Interviewer: The binder covers a patch of loops, helices and a strand edge on bacterial thioredoxin.

The target sequence is MAAKAVTEHEWEAEVLQSPVPVLVDFWAIWCGPCRLIAPIVEELAVQYAGKLKVLKVDVDKEQNLAIRHGIMSIPTLLLFKNGQVVDQIVGALPKGVIEERVKRHLD

The starting 73-residue minibinder is DEEALKKLIKKPKKMPSIFKGDGSLYALVAYNKKKGEYDPIQYTTEKAVDKFKNELEEEYGDKKKYEIKIYKL

Predicted complex (target, then binder):
């Protein structure tokens, strides 16, 4: 089970109405650091399948989603729980740091 | 090895919409003083770069090992 792309049209159902926490990776194809954390994001999607939903937003394709969420840096990971942002992880941080912050919010 | 870093943090052809109006584009990079290696971390803009540099200095690692560098693109 891999991290999948989400669009503005899908946002309400996939993110805000999700029964489990949602990690959203805001990225761009030209962004080298974004590619560095992509494997980490994929590993989390596999490891926490059923407990965590992992989605990706291409900020060049989904500009309104990124603007509305105040994305000022990429990569940025937003963690949603019950339709609300509970953490914002900015930058290509080490895997252990990213995982620990995500884990705190999993039941 | 700074030339290899510049290839990793290359400027996009067009300013992304999320950064429009926020000044020049910047890259934040962690320099590993012990290994002499550069780890590209994130892109941001002039408006937000100082805030994110401060956050990285707190989160990324040991200040004795890493220096957070700013590159204007």
């Amino acid at each position: 089970m891999a991290a999948k792309a989400v669009t503005e049209h899908e946002w309400e159902a996939e993110v805000l109405q999700s029964p489990v926490p949602v990690l959203v990776d805001f990225w761009a194809i030209w962004c080298g650091p974004c590619r560095l954390i992509a494997p980490i994001v994929e590993e989390l999607a596999v490891q926490y399948a059923g407990k965590l939903k992992v989605l990706k937003v291409d900020v060049d394709k989904e500009q309104n989603l990124a603007i509305r969420h105040g994305i000022m840096s990429i990569p940025t990971l937003l963690l949603f729980k019950n339709g609300q942002v509970v953490d914002q992880i900015v930058g290509a941080l080490p895997k252990g740091v990213i995982e620990e912050r995500v884990k705190r919010h999993l039941d | 090895d700074e030339e290899a870093l510049k290839k990793l943090i290359k400027k996009p052809k067009k300013m992304p919409s999320i950064f429009k109006g926020d000044g020049s584009l910047y890259a934040l990079v962690a320099y590993n003083k012990k290994k002499g290696e550069y780890d590209p971390i994130q892109y941001t803009t002039e408006k937000a770069v100082d805030k994110f540099k401060n956050e990285l200095e707190e989160e990324y690692g040991d200040k004795k090992k890493y220096e957070i560098k700013i590159y204007k693109l």

How do they meet?

Designer: The binder's second strand makes backbone hydrogen bonds to target I74 and A92, a loop covers target W30, and its second helix lies against target M72. Structures and binding outcomes alike are computed, not measured. Each trial modifies the reference, the best design so far.

Interviewer: Is L8N+I18R worth pursuing?

Designer: No, it is predicted to bind worse. Binder position 8 loses its light touch on target G32 and P33. Binder R18 leaves target V59, reaching I67 and hydrogen bonding to the I71 backbone. Both substitutions make a hydrophobic side chain polar, and either could be responsible.

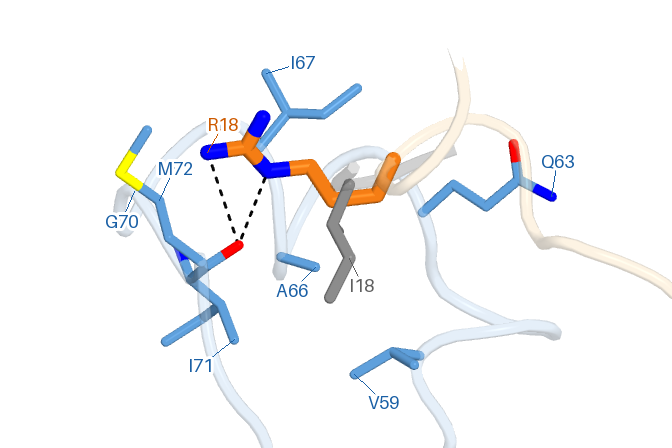
I18R near target V59, A66, I67 and I71, with the old side chain gray, the new orange and target residues blue. In every panel, a dashed line is a polar contact in that particular model; a bond that most other predictions lack is treated as absent in the text.

Interviewer: Should I prioritize F52K?

Designer: No, predicted binding falls. The phenylalanine rests against target M72, S73 and V90, which lysine only grazes. A flexible, charged chain probably covers this largely nonpolar patch less well than a ring.

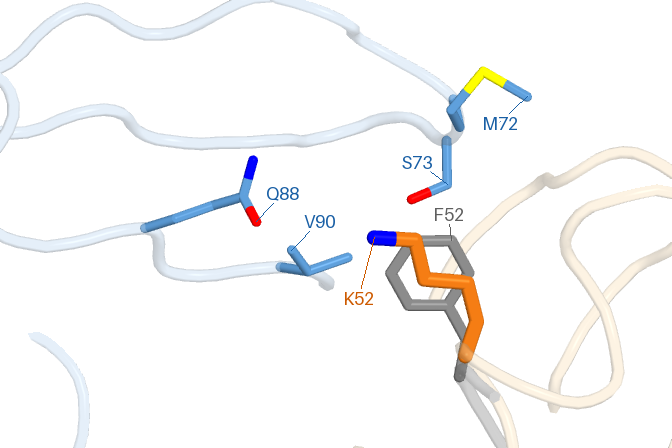
F52K beside target M72, S73 and V90.

Interviewer: Evaluate the effect of T44S on affinity.

Designer: No discernible effect is predicted. Serine loses threonine's packing against target S73 and its hydrogen bond to the M72 backbone. Binder T45 bonds to that backbone instead, perhaps compensating.

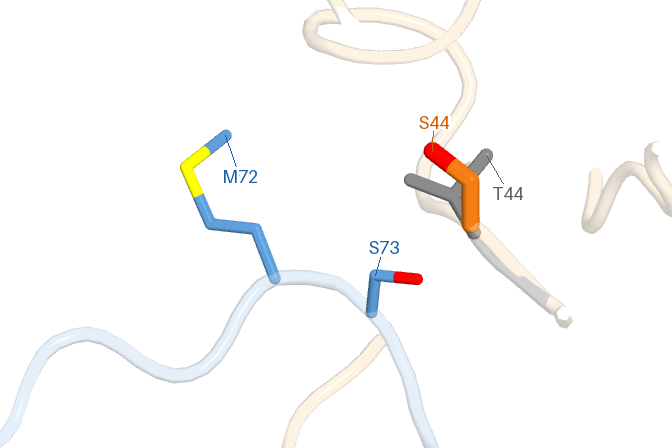
T44S beside target M72 and S73.

Interviewer: With P40A swapped in, does the binder hold on any differently?

Designer: Yes, it is predicted to hold on better, and this becomes the reference. Proline lies against target P33 and L36, whereas alanine brushes target A92 and L93. Binder L8 now settles onto target G32, P33 and L36, though binder I41 and Q42 lose some packing. Removing the rigid proline may let the strand and first helix sit more comfortably.

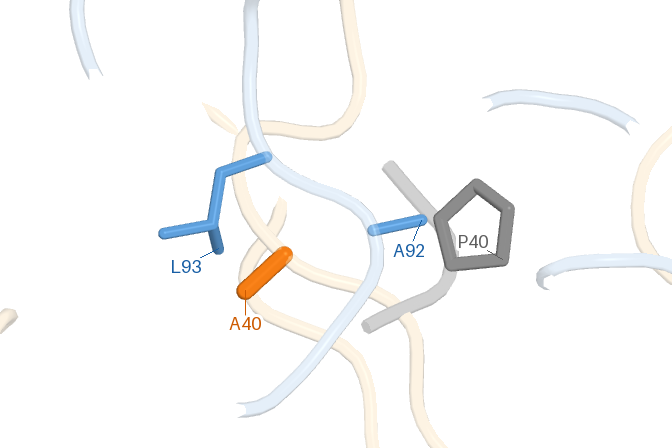
P40A near target A92 and L93, with the old binder laid onto the new pose.

Interviewer: Describe the change in predicted affinity from I18L.

Designer: Predicted affinity holds steady. Leucine keeps target V59 and A66 and trades Q63 for I67, suggesting that either hydrophobic shape fits. The reference keeps I18.

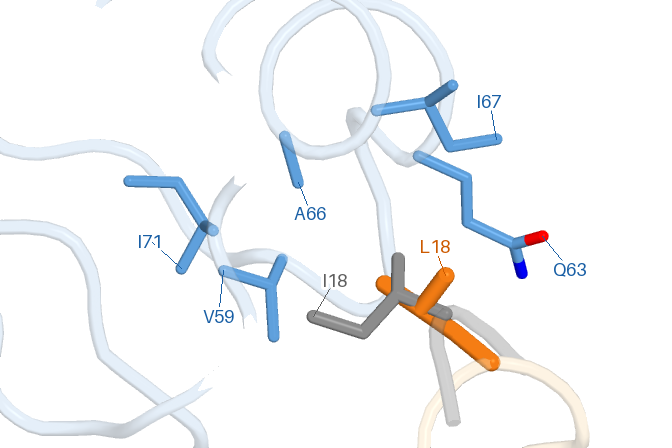
I18L among target V59, Q63, A66 and I67.

Interviewer: Is Q42Y+Y43L worth pursuing?

Designer: Not for binding, which is predicted to be unchanged. Binder Y42 replaces a hydrogen bond to target S73 with packing against S73, V90 and G91. Binder L43 loses a backbone bond to target S73 but keeps the one to I74, and still covers W30, C31 and P33. The substitutions could be neutral or could offset each other.

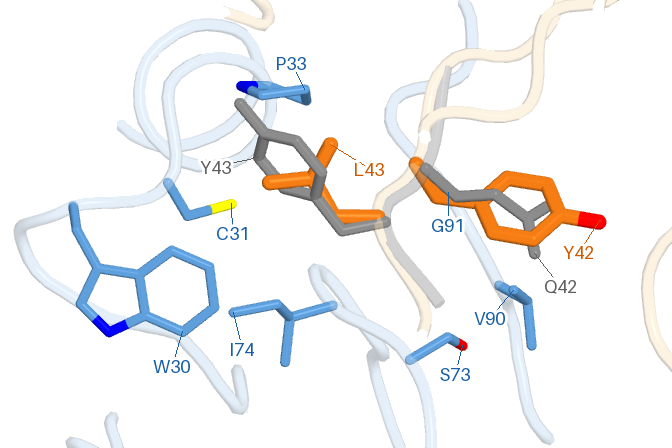
Q42Y+Y43L with target W30, C31, P33, S73 and V90.

Interviewer: Does L8R deserve priority?

Designer: Not particularly, as modelled binding stays about the same. Arginine keeps target L36 but gives up G32 and P33. Binder L25 meanwhile reaches target W30, which may make up for that.

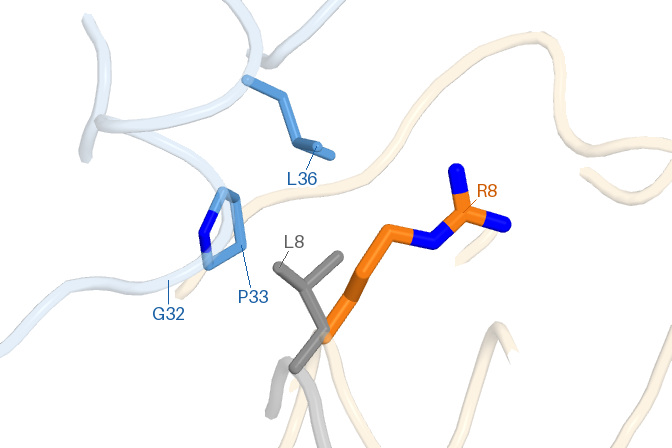
L8R near target G32, P33 and L36.

Interviewer: What effect does P12L+Y60N have on affinity?

Designer: Predicted affinity decreases sharply. In the reference, binder P12 sits against target W30, and binder Y60 skims target L93. The variant cannot be placed reliably, so its contacts are unknown. Losing proline's stiffness or tyrosine's bulk might unsettle the binder's loops.

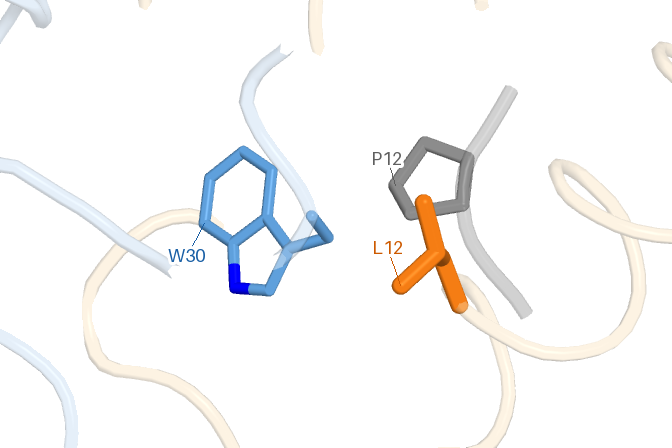
P12L beside target W30.

Interviewer: If we swap in A48L, does the hold change?

Designer: Yes, the modelled hold weakens. Both side chains contact target M72, but binder K51 now loses that contact, and binder I18 leaves target Q63 and A66. Leucine's shape may nudge the binder out of position.

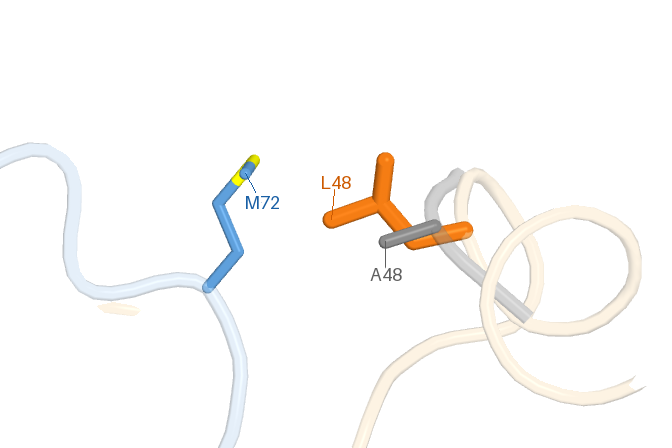
A48L beside target M72.

Interviewer: How does predicted affinity respond to A40I?

Designer: Predicted affinity falls. Alanine lightly touches target A92 and L93, while the larger isoleucine brushes only A92. Its branching near the backbone may fit awkwardly, but the contacts explain little.

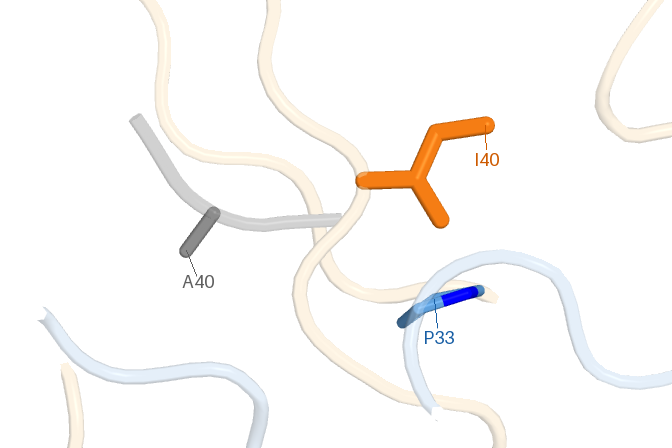
A40I near target P33, with the old binder laid onto the new pose.

Interviewer: Is P16V+A40Y worth following up?

Designer: No, it is expected to bind worse. Binder Y40 gains a hydrogen bond to the target V90 backbone and lies against V90, G91 and L93. However, binder V16 only grazes target W30, where proline fits closely, and binder S17 loses its hydrogen bond to target Q63. The losses may outweigh the gains, though neither substitution is tested alone.

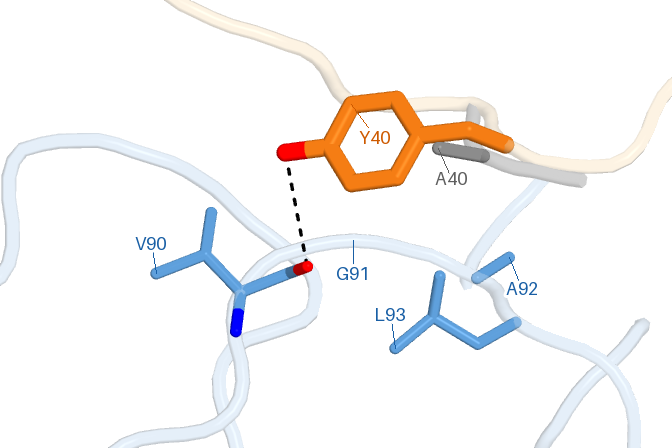
A40Y beside target V90, G91, A92 and L93.

Interviewer: Should I prioritize D39E+K51E?

Designer: No, computed binding falls. Binder position 39 stays loosely against target A92, L93 and P94, while position 51 loses target M72. That loss or the added negative charge could matter, but the substitutions' effects cannot be separated.

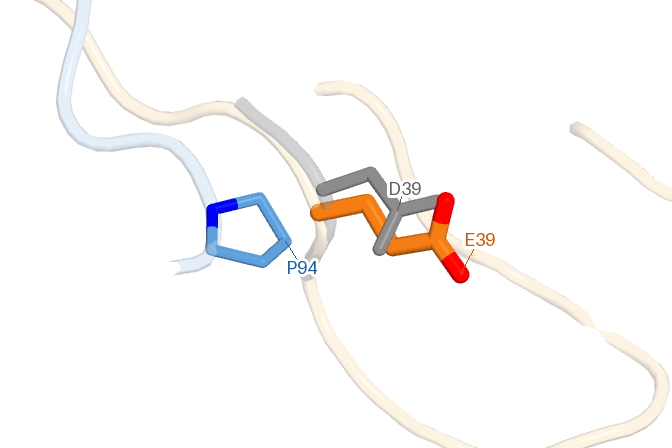
D39E near target P94.

Interviewer: Evaluate what Q42L does to affinity.

Designer: Predicted affinity increases, so Q42L joins P40A in the reference. Glutamine's hydrogen bond to target S73 gives way to light contacts with S73, I74, V90 and G91. One hydrogen bond may not repay the cost of stripping water from an amide, a cost leucine avoids.

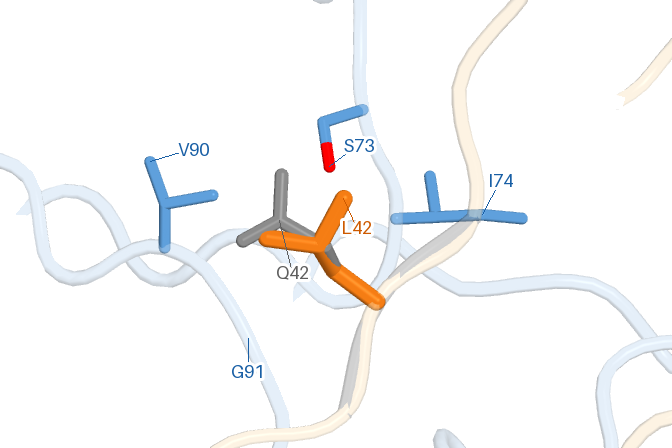
Q42L among target S73, I74, V90 and G91.

Interviewer: Does the binder hold on differently with S17E+A48N?

Designer: Yes, it is predicted to hold on better, and both substitutions enter the reference. Binder E17 stays against target Q63 but loses serine's hydrogen bonds to D60 and Q63. Binder N48 keeps target M72, and binder Y43 gains packing against target I74. These contacts do not clearly explain the gain, and neither substitution can take sole credit.

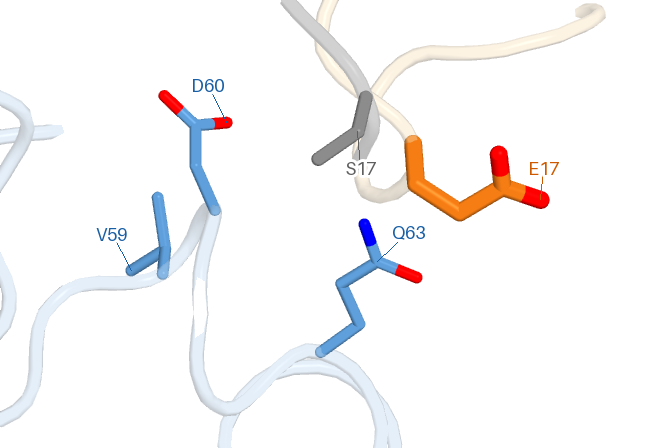
S17E near target V59, D60 and Q63.

Interviewer: Describe what happens to predicted affinity with K35T+A40N.

Designer: Predicted affinity holds steady. Binder position 35 has no lasting target contact either way. Binder N40 replaces alanine's light contacts with hydrogen bonds to the target backbone at V90 and A92, plus packing against G91 and L93.

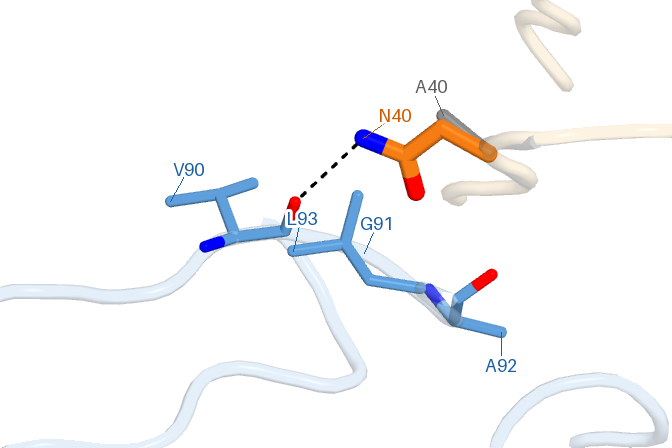
A40N beside target V90, G91, A92 and L93.

Interviewer: Is A40N alone worth pursuing?

Designer: Not for predicted binding, which is unchanged. The same hydrogen bonds to target V90 and A92 form, perhaps merely replacing bonds to water. The reference keeps alanine.

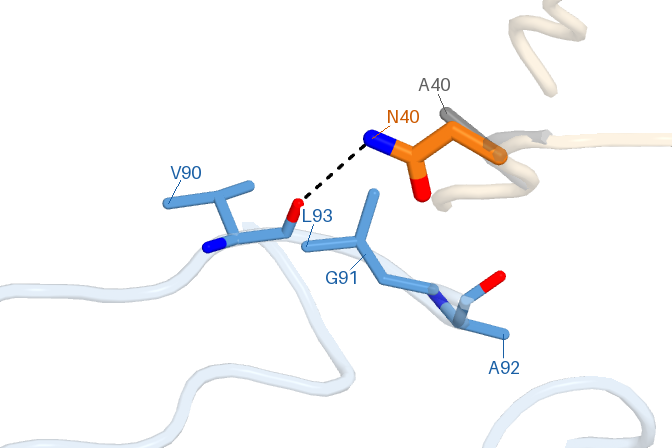
A40N with target V90 through L93.

Interviewer: Should K35T alone get priority?

Designer: There is no particular reason, since expected binding is unchanged. Neither lysine nor threonine engages the target steadily from this binder loop.

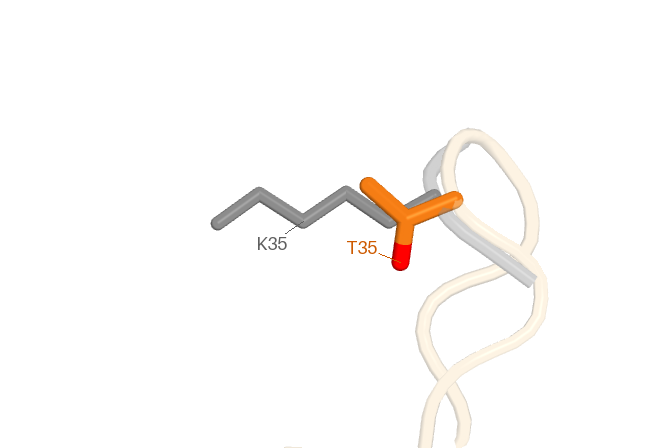
K35T, with no target residue close enough to draw.

Interviewer: Which design comes out best overall?

Designer: The one carrying S17E+P40A+Q42L+A48N. It is predicted to bind far better than the start, with a confidently modelled interface.

Its sequence is DEEALKKLIKKPKKMPEIFKGDGSLYALVAYNKKKGEYDAILYTTEKNVDKFKNELEEEYGDKKKYEIKIYKL

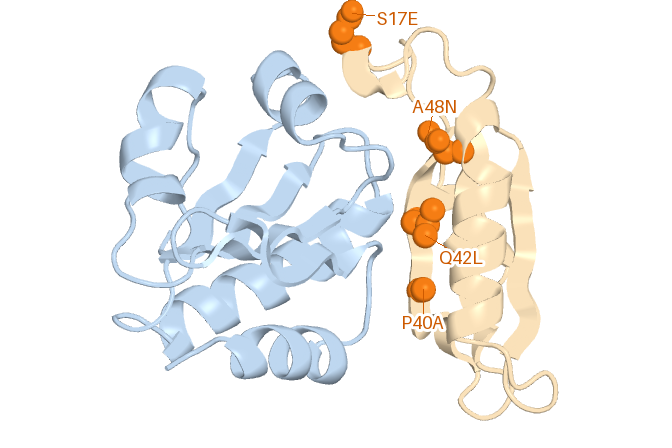
The final complex, with the target pale blue, the binder pale orange and side chains changed from the start as orange spheres.

Interviewer: What does this target want from a binder?

Designer: The predictions favor a strand anchored by backbone hydrogen bonds, from binder I41 to target A92 and from binder Y43 to target I74, surrounded by nonpolar packing. Binder P12, P16, L25 and Y43 cover target W30, and binder L8 covers target P33 and L36, though arginine is tolerated there.

On the binder, they favor an aromatic ring over lysine at 52, leucine over glutamine at 42, isoleucine or leucine at 18, and alanine or asparagine at 40. E17 and N48 are supported only as a pair.

They argue against proline or isoleucine at 40, leucine at 48, and the combinations L8N+I18R, P16V+A40Y, D39E+K51E and especially P12L+Y60N. Extra side-chain hydrogen bonds are no guarantee of better predicted binding.